Fitting an antibody to the helical face of an imine deaminase

This site asks a binder to cover nonpolar side chains, accommodate the lysines and arginine among them, and meet exposed backbone, all on one stretch of helices and loops. The target is a reactive intermediate/imine deaminase from Lacticaseibacillus, and the binder is an antibody Fv.

Target sequence: MIKRLTSTNAPAPIGSYSAATQIGSVLFTSGQLPFIPESKDIPDGIIAQTKQVMANLNHILVDNGTSFDHVAKTTVYINDLKLLPTFDQVYRSYFHDGFPARTAVLVSELPAQTLLEVDMVAEVPED

Starting design: VH: QVQLVQSEAEVKKPGSSVKVSCKASGGTFDDYILSWVRQAPGQGLEWMGGIDILQNEPNYAQKFQGRVTITADKSTSTAYMELSSLRSEDTAVYYCARQDLDYEYFYVTAFQYWGQGTLVTVSS VL: DIQMTQSPSSLSASVGDRVTITCRASQSVNDDLNWYQQKPGKAPKLLIYAADNLESGVPSRFSGSGSGTDFTLTISSLQPEDFATYYCQQMHRDPFTFGQGTKVEIK

Predicted structure:
């Protein structure tokens, strides 16, 4: 049975998608762009945009009973592969005990000329 | 191999600014980060910020946000650190250090290469 | 900010001694911990990166260990040229902070 999930602290979805969905104990986030909640401003540069994407993902995960430490898979869409080392240096700071599986791919263009989009698959631990 | 040569020592008055240069030579790669680390006399090391040379993207430690400006000129392989509103506690040796970008495994290295340091003395 | 605390602040040892320096992070830094050696009047020199990887050209008597919050630099047999100050540094999250240093003196 698929649950459709929300997050009040992440940017509100605009369009035909949920912030996240869950089947059993597995949670799938929507792709997160580096929009600042409420204002929808985009921070400048890969460091700030990665921090914003990770903040948005964190809200979705925490609001729905999980955390970065329960993420099994991360998928990264980035518009320049030369940004990946710097992305990684920021990204890795959010994980305390090992890292999820990860795919990173180059895309030709992202919405609003953002540098990256990230989605995650996480387990939702039992109470 | 890779060498980082910094500008000469400077003596500055409180309230002024200083701009220290770091010229990279040697090696075959254009993609790296130049970071700035300072050391007050008899004290430890303090990271101030750095710049990704290719992307021209600076990153500043919060403590120095608003006072430090880090820039780079790719045509001369030179980075600059400018510190404004100098105080006596800014007296230190300022080092530049280079980190490489790995595009096979996508990580940023430790501070492998260091400049000789530039002493900046702030006194009235 | 992640604070890095080194122990001891200084030590005296004889040539041939095994020397151990510890570094504790205020929160987990995974294995993103580096060690540097600095001699008086010189720039720091990288010894160990990512907790336990020996930098090229560094003698094998130097080794690093640890993960998370507790890290150790070991010099298996102290040599006269190892007189220096040693710093740990986390590269997990900016600002990339250093420990306060450990001064190693030869008896």
């Amino acid at each position: 049975m698929i649950k459709r999930l929300t997050s009040t602290n992440a940017p509100a979805p605009i369009g035909s998608y949920s912030a996240a969905t869950q089947i059993g104990s597995v949670l799938f986030t929507s792709g997160q762009l580096p929009f600042i909640p409420e204002s929808k401003d985009i921070p400048d540069g890969i460091i700030a945009q990665t921090k914003q994407v990770m903040a948005n993902l964190n809200h979705i995960l925490v609001d729905n009973g999980t955390s970065f430490d329960h993420v099994a898979k991360t998928t990264v869409y980035i518009n320049d592969l030369k940004l990946l080392p710097t992305f990684d240096q920021v990204y890795r700071s959010y994980f305390h005990d090992g890292f999820p599986a990860r795919t990173a791919v180059l895309v030709s263009e992202l919405p609003a000329q953002t540098l990256l989009e990230v989605d995650m698959v996480a387990e939702v631990p039992e109470d | 191999q890779v060498q980082l040569v910094q500008s000469e020592a400077e003596v500055k008055k409180p309230g002024s600014s200083v701009k220290v240069s770091c010229k990279a030579s040697g090696g075959t790669f254009d993609d790296y980060i130049l970071s700035w680390v300072r050391q007050a006399p008899g004290q430890g090391l303090e990271w101030m910020g750095g710049i990704d040379i290719l992307q021209n993207e600076p990153n500043y430690a919060q403590k120095f946000q608003g006072r430090v400006t880090i820039t780079a000129d790719k045509s001369t392989s030179t980075a600059y650190m400018e510190l404004s509103s100098l105080r006596s506690e800014d007296t230190a040796v300022y080092y530049c250090a280079r980190q490489d970008l790995d595009y096979e495994y996508f990580y940023v290295t430790a501070f492998q290469y260091w400049g000789q340091g530039t002493l900046v003395t702030v006194s009235s | 900010d992640i604070q890095m605390t080194q122990s001891p602040s200084s030590l005296s040892a004889s040539v041939g001694d095994r020397v151990t320096i510890t570094c504790r992070a205020s929160q987990s830094v995974n294995d993103d911990l580096n060690w540097y050696q600095q001699k008086p009047g010189k720039a720091p020199k990288l010894l160990i990166y990512a907790a336990d990887n020996l930098e090229s050209g560094v003698p094998s008597r130097f080794s690093g260990s640890g993960s998370g919050t507790d890290f150790t630099l070991t010099i298996s047999s102290l040599q006269p040229e190892d007189f220096a100050t040693y710093y740990c540094q986390q590269m997990h999250r900016d600002p990339f902070t250093f420990g306060q240093g450990t001064k190693v003196e030869i008896k």

Numbering is sequential along each chain. Binder residues are marked VH or VL, and all others belong to the target. Every structure and outcome here is computed, and none has been confirmed by experiment. Each mutant is made from the running best, initially the starting design, and compared with it.

1. If VL p.Arg93Asn goes into the binder, is the complex more or less stable? It is predicted to be about equally stable, and the edit is not kept. VL Arg93 hydrogen-bonds to both the backbone and side chain of target Ser93, whereas asparagine only rests against that residue. Those bonds therefore seem to add little.

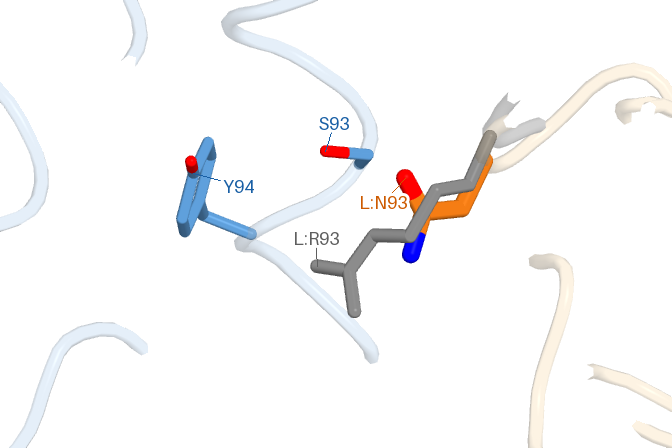
VL p.Arg93Asn beside target Ser93 and Tyr94, with the old side chain gray, the new one orange and target residues blue. Each close-up shows one of several predicted models, with close polar atoms joined by dashes; some don't hold up in repeat predictions, and the text doesn't count them.

2. Is VH p.Tyr103Phe with VL p.Asp32Ser favourable or unfavourable for binding? Neither; the pair looks neutral in the prediction and is set aside. VH Phe103 gives up the tyrosine's contacts with target Lys82 and Pro85, and VL Ser32 replaces a salt bridge to Arg92 with a hydrogen bond. VH Phe106 and VH Val108 also leave Pro85, but VH Ile33 and VH Asp52 reach Thr86, which may compensate.

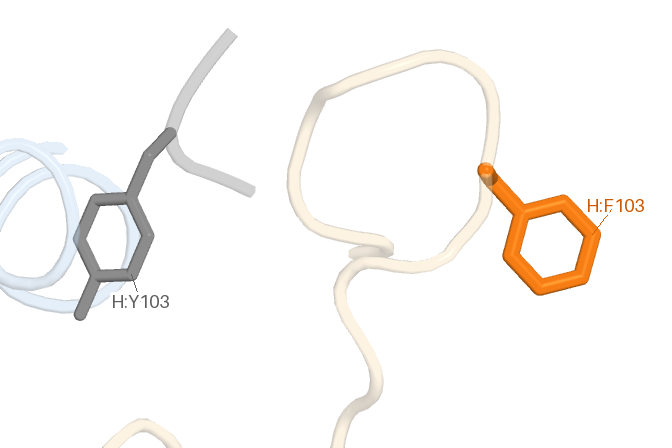
VH p.Tyr103Phe, with the old binder laid onto the new pose and no target residue close enough to draw.

3. How does VL p.Asn30His change the interaction with the target? It is predicted to strengthen it, and this mutant becomes the running best. Like asparagine, histidine in this CDR-L1 position bonds to the backbone of target Phe95 and touches His96, but it also lies against Asp97, Gly98 and Phe99. The ring's wider coverage of that loop probably explains the gain. Elsewhere, VH Glu57 gains a bond to the target backbone and VL His92 loses one.

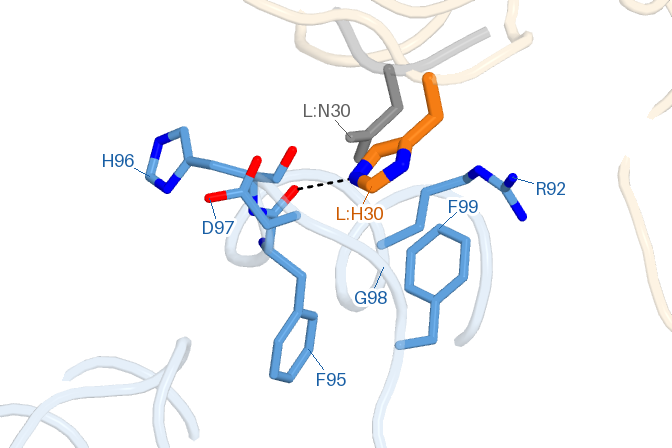
VL p.Asn30His with target Arg92 and the loop from Phe95 to Phe99.

4. Does VL p.Asp94Arg make the antibody bind better? No, predicted binding is far worse, and the edit is dropped. VL Asp94 in CDR-L3 forms a salt bridge with target Lys51, so arginine would bring like charges together. Repulsion is a plausible cause, though the mutant cannot be placed reliably on the target.

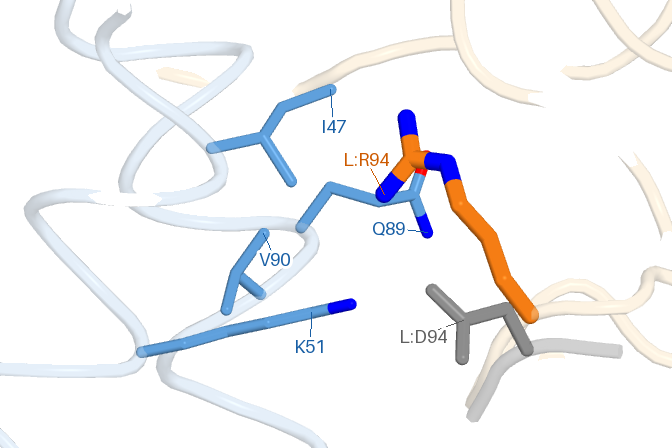
VL p.Asp94Arg with target Ile47, Lys51, Gln89 and Val90.

5. Is a mutant with VH p.Glu57Arg and VH p.Val108Asn at least as good as the running best? No, its predicted binding falls far short. VH Glu57 accepts hydrogen bonds from the backbone of target Ile46, Ile47 and Ala48, while VH Val108 sits against Pro85 and Gln89. Arginine may suit those amides poorly, and asparagine makes a nonpolar contact polar. With two edits and no trustworthy structure, the loss cannot be assigned to either.

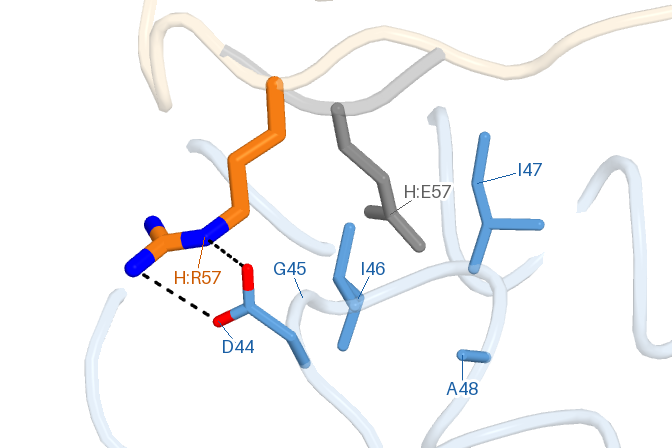
VH p.Glu57Arg with target residues Asp44 through Ala48.

6. With VH p.Glu57Val, is the complex more or less stable? Computed stability is about the same, so glutamate stays. Valine cannot make the backbone bonds and instead touches target Asp44 and Gly45. Nearby in CDR-H2, VH Gln55 picks up a bond to the Ile46 backbone, while VL His92 regains one to Ser93. Other residues can apparently make up for the glutamate.

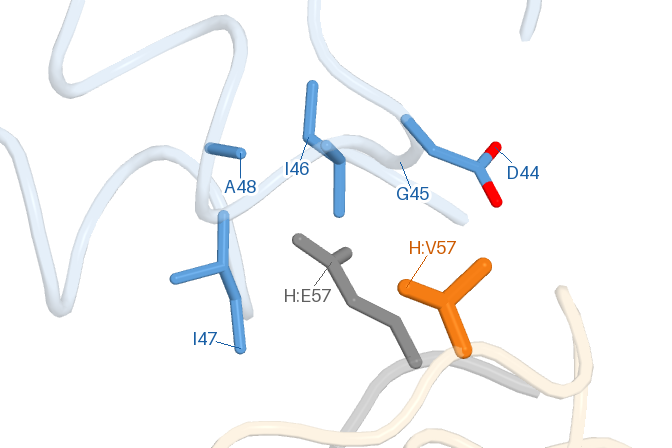
VH p.Glu57Val beside the target stretch from Asp44 to Ala48.

7. Is VH p.Asp102Leu favourable or unfavourable for binding? It is strongly unfavourable in the prediction and is discarded. VH Asp102 only grazes target Pro85, and the mutant's placement is uncertain, so the contacts do not explain the loss. The aspartate might help hold CDR-H3 in shape.

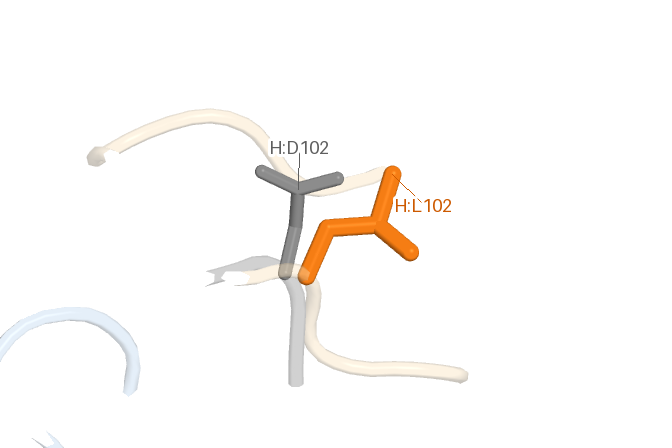
VH p.Asp102Leu, with no target residue near enough to draw.

8. How do VH p.Tyr103Gln and VL p.Asp32His change the interaction? They are expected to weaken it, and neither is kept. VH Gln103 lets go of target Lys82 and Pro85, and VL His32 touches Arg92 without the salt bridge. New hydrogen bonds elsewhere to Gln89 and Arg92 do not make up the difference. Mutant 2 tolerates similar losses, so the serine's hydrogen bond to Arg92 may matter, although no mutant isolates it.

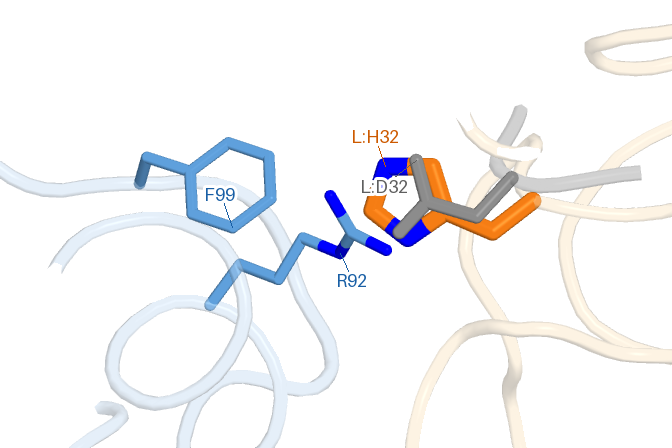
VL p.Asp32His with target Arg92 and Phe99.

9. Does VH p.Glu57Tyr with VL p.His30Gly improve binding? No, modelled binding is worse, and the running best stands. VH Tyr57 trades the backbone bonds for contact with target Asp44 and Gly45, while VL Gly30 has no side chain to cover the Phe95 to Phe99 loop. Valine makes the same VH trade harmlessly in mutant 6, which suggests, without proving, that glycine is the costlier edit.

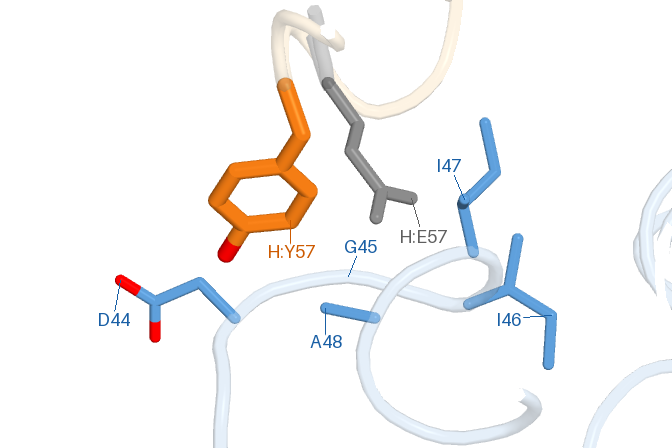
VH p.Glu57Tyr with target Asp44, Gly45, Ile46, Ile47 and Ala48.

10. Does a mutant with VH p.Ile33Phe and VH p.Asn59Val at least equal the running best? Yes, it matches it in predicted binding, but does not replace it. VH residue 33 stays peripheral, brushing target Ile47 instead of Thr86. VH Val59 loses the asparagine's contact with Ile47 and only just reaches Lys51, while VH Gln55 gains a bond to the Ile46 backbone. Neither edited position appears to carry much of the interface.

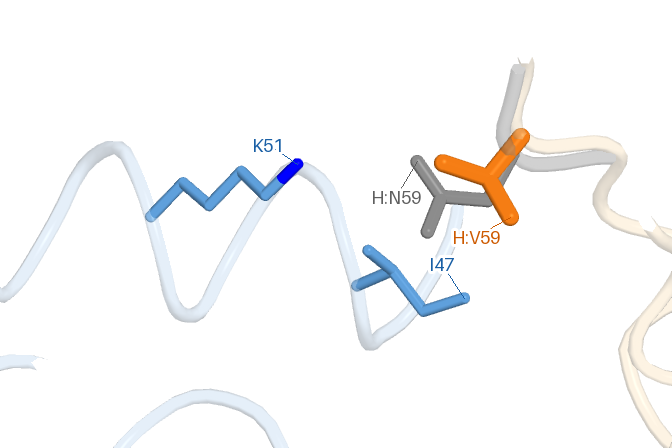
VH p.Asn59Val with target Ile47 and Lys51.

11. If VL p.Phe96Val goes in, is the complex more or less stable? It is predicted to be less stable, so phenylalanine stays. Its ring rests on target Gln89, a contact the shorter valine does not sustain. The salt bridge from VL Asp94 to Lys51 also disappears, suggesting that the ring helps position its part of CDR-L3.

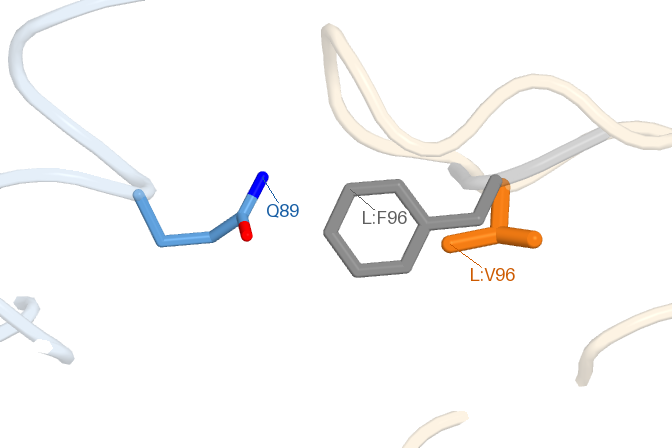
VL p.Phe96Val beside target Gln89.

12. Is VH p.Phe106Thr favourable or unfavourable for binding? It is computed to be very unfavourable and is rejected. VH Phe106 covers target Leu84 and Pro85, a nonpolar patch well suited to an aromatic ring, whereas the small, polar threonine merely skims Pro85 and Asp88. VH Tyr103 also loses Lys82 and Pro85, so the disturbance seems to spread through CDR-H3, even though VH Tyr107 moves onto Pro85.

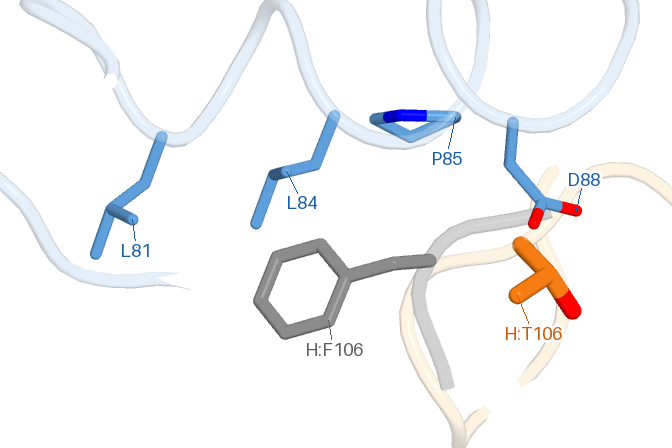
VH p.Phe106Thr with target Leu81, Leu84, Pro85 and Asp88.

13. What do VH p.Phe106Leu and VL p.Asp32Thr do to the interaction? They weaken it in the prediction and are left behind. Though nonpolar, VH Leu106 makes no lasting contact, and VH Val108 comes away from target Pro85 and Gln89. VL Thr32 hydrogen-bonds to Arg92 as serine does in the neutral mutant 2. The missing ring is thus the likelier cause, but the edits are not separated.

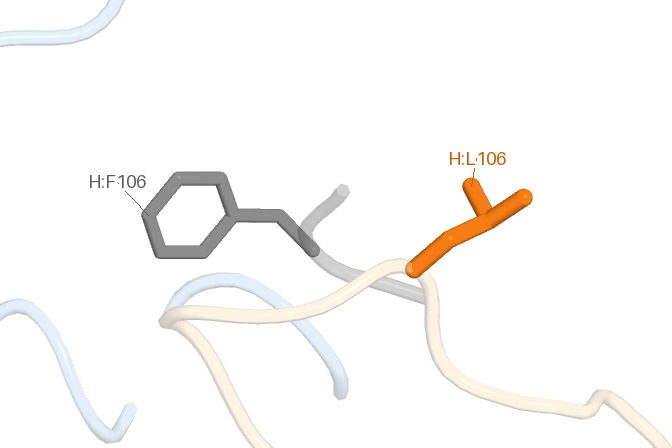
VH p.Phe106Leu, with the old binder overlaid on the new pose and no target residue within drawing range.

14. Do VH p.Tyr107Ser and VL p.His30Tyr make the antibody bind better? No, predicted binding stays about the same, and neither is adopted. VH residue 107 hardly meets target Pro85 in either form. VL Tyr30 covers much the same loop as histidine, bonding to the backbone of Gly98 instead of Phe95. This fits the idea that a flat ring is what suits that surface.

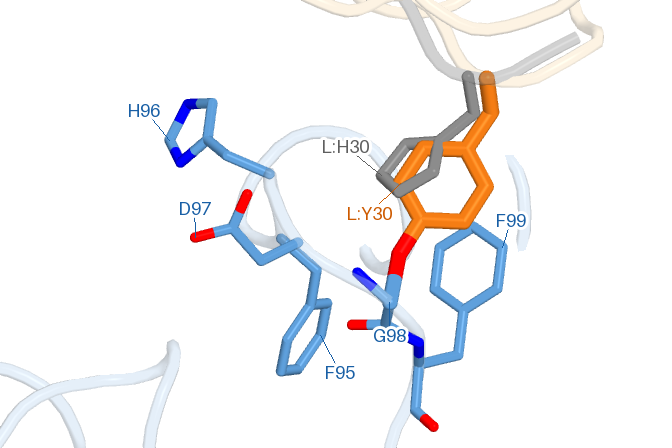
VL p.His30Tyr with target residues Phe95 through Phe99.

15. Does VH p.Asp52Leu with VL p.Met91Gln clear the bar set by the running best? Yes, it surpasses it in predicted binding, and both edits are carried forward. VH Leu52 settles against target Thr86, which the aspartate scarcely reaches. VL Gln91 turns a glancing contact with Gln89 into hydrogen bonds from its backbone and side chain. VH Asn59 also bonds to Lys51, while VH Leu54 and VH Gln55 lose some packing. Either edit, or both, could account for the gain.

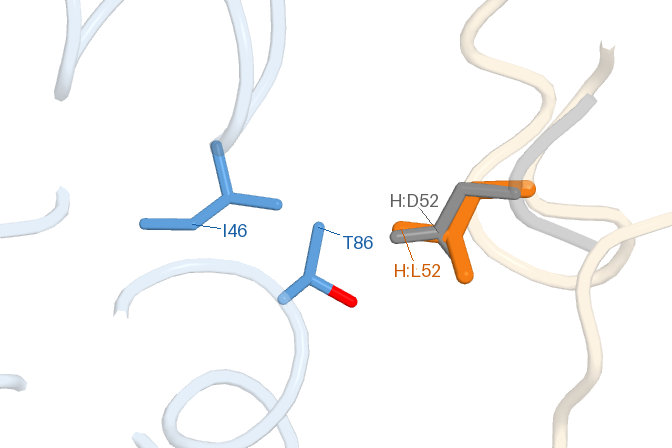
VH p.Asp52Leu with target Ile46 and Thr86.

16. With VH p.Ile53Pro and VH p.Tyr107Asn, is the complex more or less stable? It is predicted to be more stable, and the mutant becomes the running best. VH residue 53 has no settled contact before or after, and VH Asn107 only brushes target Pro85 and Asp88, so direct contacts explain little. However, VH Leu54 returns to Lys82 and VH Gln55 bonds to the Ile46 backbone. Proline may steady CDR-H2, though its effect is not isolated.

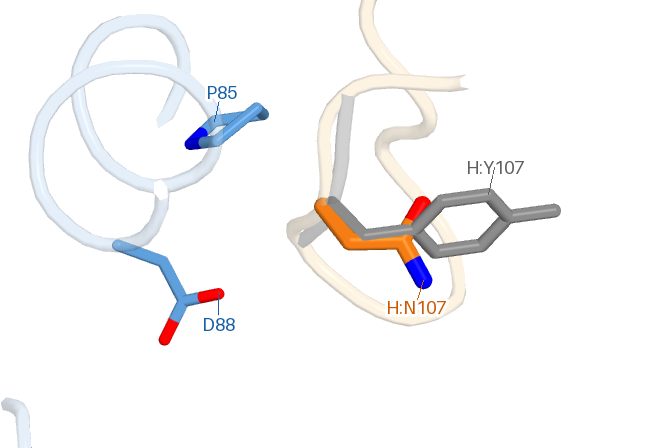
VH p.Tyr107Asn with target Pro85 and Asp88.

Mutant 16 is the overall best, with a confidently modelled interface and far better predicted binding than the start. It carries VH p.Asp52Leu, VH p.Ile53Pro, VH p.Tyr107Asn, VL p.Asn30His and VL p.Met91Gln.

Final design: VH: QVQLVQSEAEVKKPGSSVKVSCKASGGTFDDYILSWVRQAPGQGLEWMGGILPLQNEPNYAQKFQGRVTITADKSTSTAYMELSSLRSEDTAVYYCARQDLDYEYFNVTAFQYWGQGTLVTVSS VL: DIQMTQSPSSLSASVGDRVTITCRASQSVHDDLNWYQQKPGKAPKLLIYAADNLESGVPSRFSGSGSGTDFTLTISSLQPEDFATYYCQQQHRDPFTFGQGTKVEIK

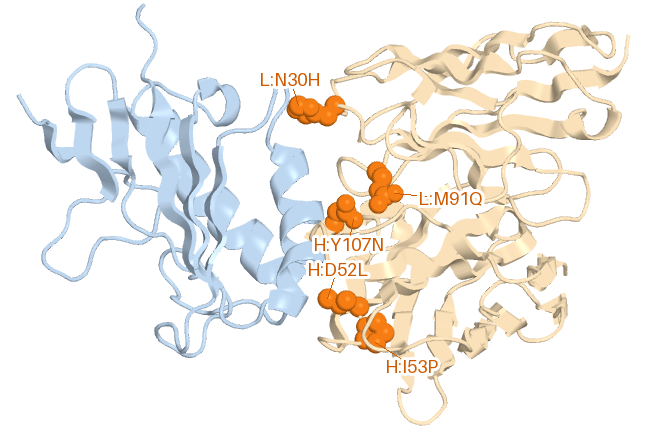
The whole final complex, with the target pale blue, the binder pale orange and side chains that differ from the start as orange spheres.

What does this target want from a binder? The predictions favour aromatic rings at three places: VH Phe106 over target Leu84 and Pro85, VL Phe96 against Gln89, and histidine, or perhaps tyrosine, at VL 30 along the Phe95 to Phe99 loop. They favour aspartate at VL 94 opposite Lys51, and a salt bridge or hydrogen bond from VL 32 to Arg92. Nonpolar VH Leu52 with hydrogen-bonding VL Gln91 is supported as a pair, as is VH Pro53 with VH Asn107.

VL 93 and VH 33, 57 and 59 tolerate some change. The predictions argue against shrinking the three rings, putting a positive charge opposite Lys51, combining VH Arg57 with VH Asn108, or placing leucine at VH 102, where aspartate appears to matter despite hardly touching the target.